Designing a minibinder against the TRAM domain of RimO

The target is the TRAM domain of Pasteurella multocida RimO, the methylthiotransferase that modifies ribosomal protein uS12. The site is a surface of strands and loops that mixes hydrophobic and charged side chains.

Target sequence: QQKVGKVFTVLVDEVDEEGIIARSIADAPEIDGVVYIDNPNRVAVKAGQFIEVKITRADAYDLYASLIN

Starting binder, a helical protein of 77 residues: PLLSPTELRRRRRKQAFKAWIGINAMIREYIKQGLSDEEIAALVKDVYLYNFPEDPDILESVLENMIEADKAAVAAQ

Modelled complex:
Amino acid sequence: QQKVGKVFTVLVDEVDEEGIIARSIADAPEIDGVVYIDNPNRVAVKAGQFIEVKITRADAYDLYASLIN
Amino acid sequence: PLLSPTELRRRRRKQAFKAWIGINAMIREYIKQGLSDEEIAALVKDVYLYNFPEDPDILESVLENMIEADKAAVAAQ
């Protein structure tokens, strides 16, 4: 799990009440899954925005992350 | 009646995302109650492995990262 603990810039696809769904940018083209981001403090973000996240879990397809303050 | 392979994958991903959000909410609640990292990990371990059974060898490091991130989130309020 080489990516766990690292910070990435991701592109927001969707914003829900509880979390954010994003994709990796061109720097990580081998990731064809999604980045799931917990947003407990409901930081205002929009689809199409770039944000920084810290990866807390990865599986074979997807990444799970927290939003950086 | 039968779900396609693509629809089954989409359902599993959605369930995993919901579980991920729920586990982090549990961790944040325990942080607010003042529990130690060790106590929090013990309390969420079984629900985590039920939802992410492929992770047993990395469980401790994943939970440490989740707890660290959730402490930052609680502190930011």

All structures and binding changes here are computed, by a model judging predicted interfaces, and none is measured. Each variant is built on and compared with the current lead, initially the starting binder.

The binder's first helix lays F17 against target G19, I21 and Y36, and W20 against target T56, R57 and Y64. Binder F52, E54 and D55, in a loop, gather around target R57, while the third helix passes target T56.

The variant D55E/A76L ranks about level with the current lead and is set aside. Binder D55 forms a salt bridge with target R57, which the longer glutamate does not keep, suggesting that this bridge is dispensable. On the third helix, leucine at 76 only grazes target N41, as alanine did. Binder N65 also loses contact with target T56.

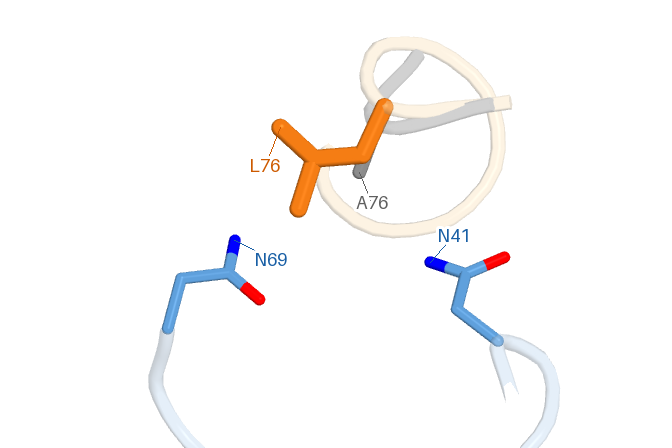
A76L beside target N41 and N69, with the old side chain gray, the new one orange and target residues blue. In every panel, a dashed line is a polar contact in that particular model; the text counts only contacts that most of the models share.

F17R is predicted to diminish binding greatly. The phenylalanine covers target G19, I21 and Y36, whereas with arginine the model finds no reliable placement. This largely nonpolar patch probably suits a flat ring much better than a charge that is costly to bury.

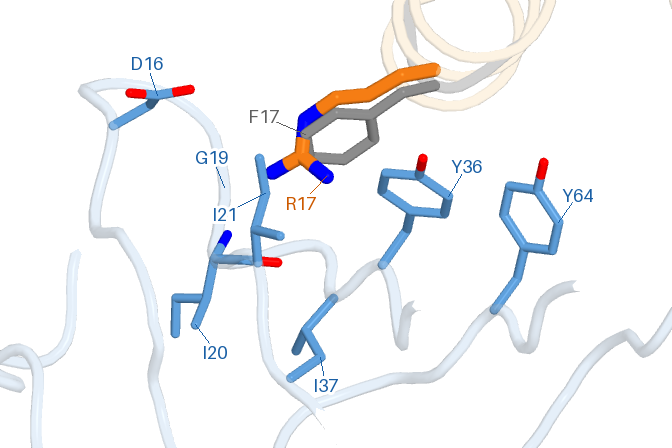
F17R overlaid on the earlier pose, near target G19, I21 and Y36.

D55E/I58L has an essentially neutral predicted effect and is not kept. Glutamate again gives up the bridge to target R57. Leucine at 58, in the third helix, brushes target Q1 as lightly as isoleucine did.

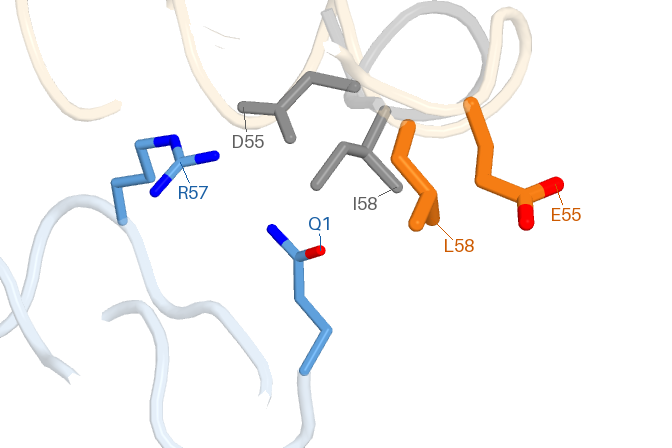
I58L and D55E with target Q1 and R57.

A69F scores far below the current lead. The alanine, on the third helix, just reaches target T56 and S66, and the variant has no convincing bound arrangement. The likely reason is that the gap is too narrow for a ring.

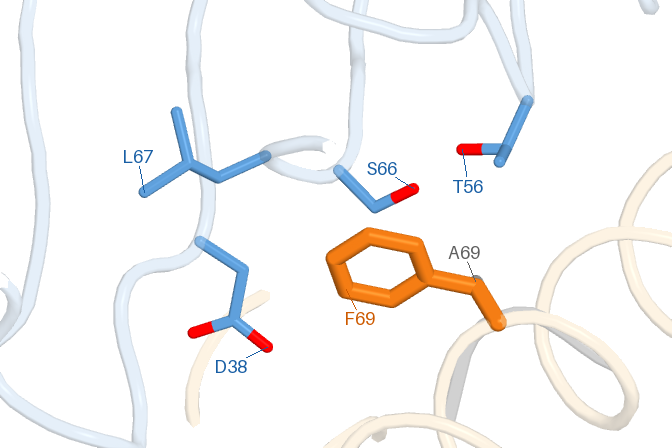
A69F overlaid on the earlier pose, near target T56 and S66.

With F52L/A73P, the design is less likely to bind, by the model. Binder F52 had rested against target R57, and the backbone of A73 had hydrogen-bonded to target N41; the new complex is uncertain. Leucine lacks an aromatic face for the arginine, and proline can distort a helix, so either could be responsible.

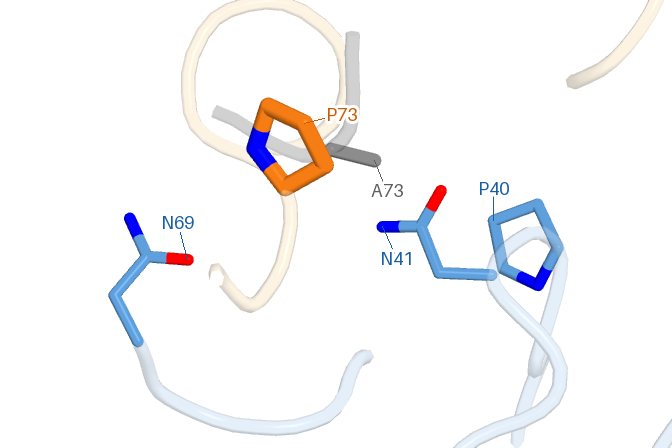
A73P near target P40, N41 and N69.

N65H has a positive predicted effect and becomes the current lead. Asparagine at this third-helix position touches only target T56, while histidine also reaches target V4 and G5. Its ring plausibly covers more surface while remaining polar enough for the edge of an interface.

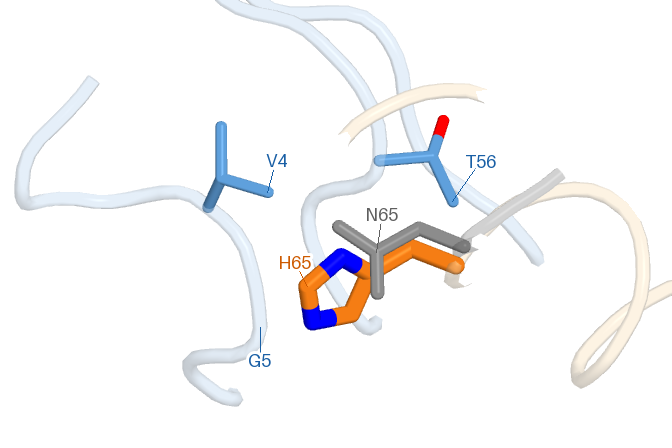
N65H with target V4, G5 and T56.

I58N/S61M scores about the same as the current lead, which stays. Asparagine now rests on target Q1 and methionine on target V4, where the old third-helix residues made only glancing contact. Binder W20, which in the current lead lies on target I37, D38, Y64 and A65, trades I37, D38 and A65 for T56 and R57. Added contact need not bring a predicted gain.

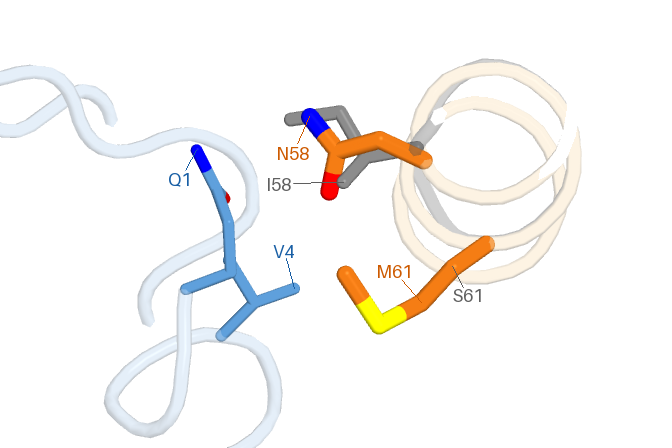
I58N and S61M with target Q1 and V4.

D55F/A73G ranks much worse. The model cannot settle on a complex, where before D55 paired with target R57 and A73 bonded to target N41. Phenylalanine removes a charge and glycine may loosen the helix. Since D55E lost the same bridge without apparent cost, that loss alone is an unlikely explanation.

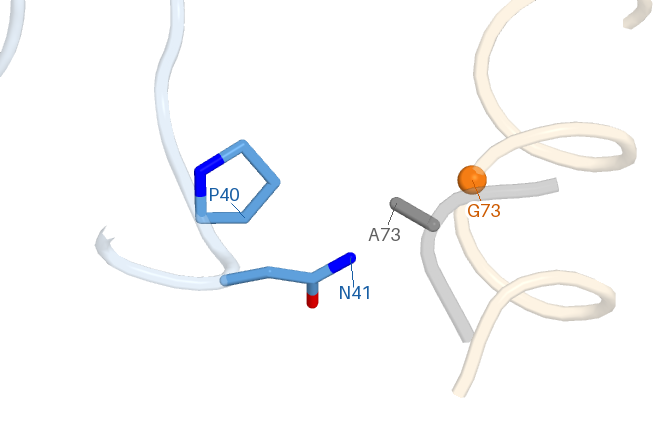
A73G near target P40 and N41.

The predicted effect of A16F/W20N is strongly negative. In the first helix, A16 had skimmed target Y64 and W20 had covered I37, D38, Y64 and A65 of the target; no dependable binding mode remains. Asparagine removes a broad hydrophobic surface, and phenylalanine may crowd the tyrosine, but their effects cannot be separated.

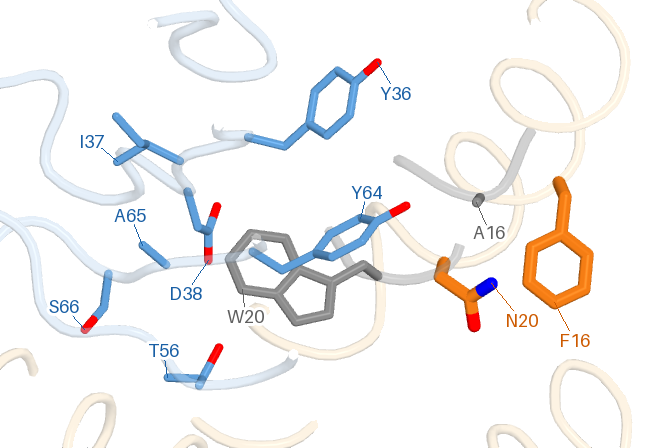
W20N and A16F overlaid on the earlier pose, near target I37, D38, Y64 and A65.

F52E/A69V scores below the current lead. Glutamate replaces the ring's contact with target R57 by a salt bridge, but sits near the like charge of target D59. Valine presses on target K54 and T56, where alanine only skimmed the surface. The binder shifts, parting W20 from target I37 and D55 from target R57. Repulsion or crowding may outweigh the new contacts.

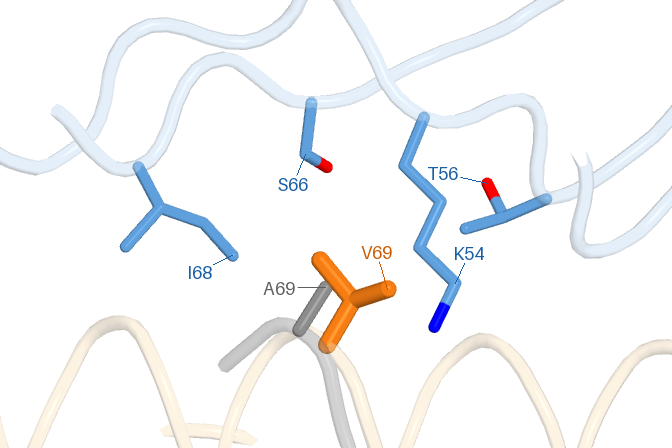
A69V with target K54, T56 and S66.

F52G/H65N makes the design far less likely to bind, by the model, and leaves its placement unresolved. It removes the ring against target R57 and the histidine over target V4, G5 and T56. The starting binder has a defined interface with N65 and differs only at position 52, which points to the glycine, perhaps through lost packing or a floppier loop.

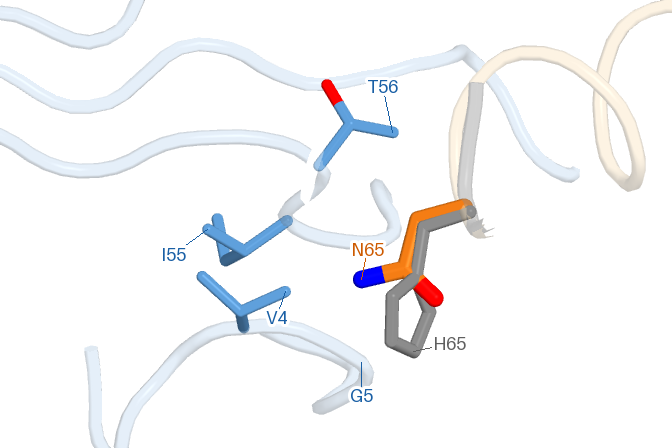
H65N overlaid on the earlier pose, near target V4, G5 and T56.

W20F/V62S is predicted to boost binding greatly and becomes the current lead. Phenylalanine keeps the tryptophan's contacts with target Y64 and A65 but releases I37 and D38. In the third helix, valine had leaned on target R57, whereas serine hydrogen-bonds to the backbone of target T56. Binder A16 now meets target Y64 and binder M66 meets target T56, although binder Y48 loses its hydrogen bond to target R57. The smaller side chains may let the helices sit closer, but neither mutation can be credited alone.

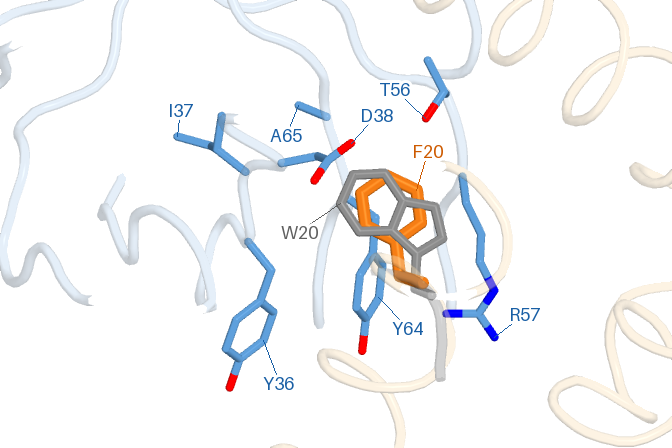
W20F among target I37, D38, Y64 and A65.

S61Y ranks worse than the current lead. Serine scarcely reaches target V4, while tyrosine lies against it and hydrogen-bonds to its backbone. These apparently favorable contacts do not explain the decline.

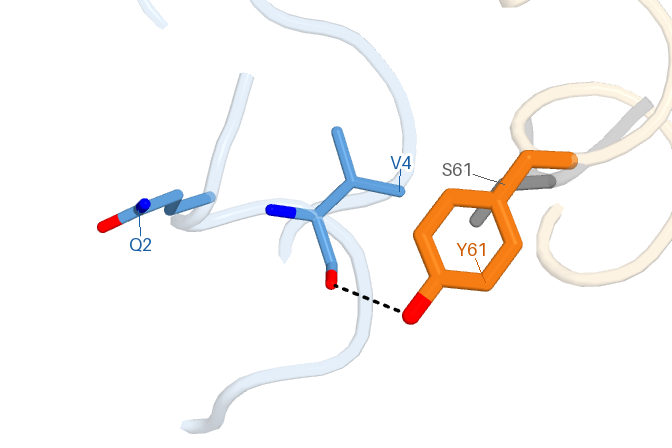
S61Y with target Q2 and V4.

K14P/D55S scores far lower, with no trustworthy model of the complex. Binder K14 makes no consistent target contact, but a proline there could kink the helix carrying F17 and F20. Serine also removes the charge that paired with target R57, so the cause remains open.

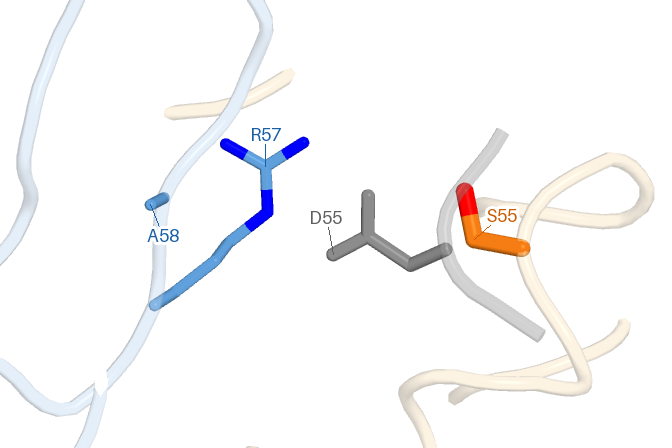
D55S overlaid on the earlier pose, near target R57 and A58.

F17W has a large negative predicted effect. Like phenylalanine, tryptophan touches target G19, I21 and Y36, but it exchanges I37 for D16. Elsewhere, binder N24 gains contact with target D38, Y48 regains its bond to target R57, D55 loses its bridge, and E54 moves away from target D59. Taken with F17R, this suggests a patch selective for size and shape as well as nonpolar character.

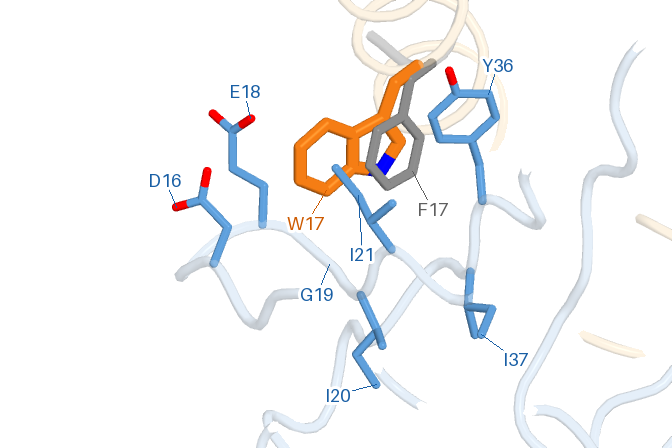
F17W among target D16, G19, I21, Y36 and I37.

S61F is predicted to diminish binding. The ring rests on target V4, which serine hardly reached, so again the contacts do not account for the result. Methionine was tolerated in an earlier lead, alongside I58N, so the difficulty may be rigid aromatic bulk.

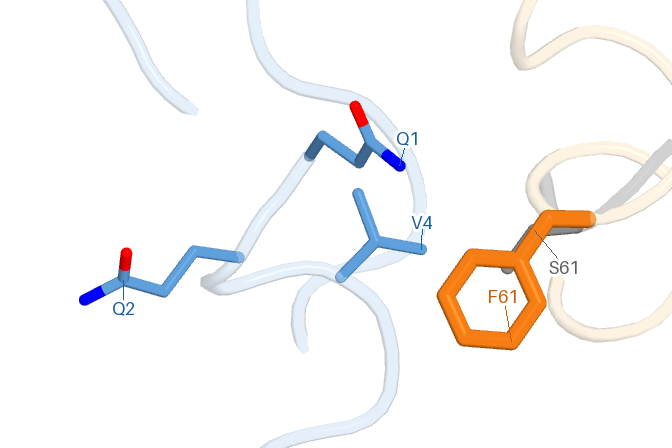
S61F with target Q1, Q2 and V4.

The best design overall carries W20F/V62S/N65H. It ranks far better than the starting binder, and its predicted interface is confident.

Final sequence: PLLSPTELRRRRRKQAFKAFIGINAMIREYIKQGLSDEEIAALVKDVYLYNFPEDPDILESSLEHMIEADKAAVAAQ

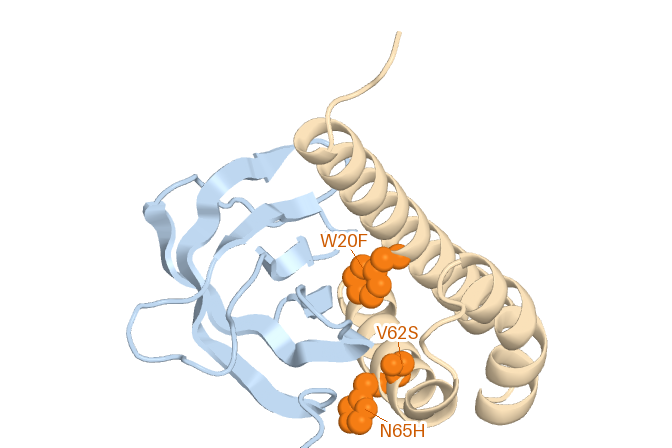
The final complex, with the target pale blue, the binder pale orange and side chains that differ from the start as orange spheres.

For this target, the predictions favor phenylalanine at binder position 17, over target G19, I21, Y36 and I37. They favor phenylalanine at 20, on target Y64 and A65, together with serine at 62, bonded to the backbone of target T56. Histidine suits position 65, spanning target V4, G5 and T56, and phenylalanine appears to suit 52, against target R57. Around these, the best design retains salt bridges from binder R13, R28 and E68 to target D62, D38 and K54 respectively, all untested, and from E54 and D55 to target R57. Position 55 tolerates glutamate even without its bridge.

The predictions disfavor arginine or tryptophan at binder position 17, aromatic rings at 61 and a bulky ring at 69. Less certainly, because these mutations came in pairs, they argue against asparagine at 20, losing the ring at 52 or the acid at 55, and placing proline or glycine within the contacting helices.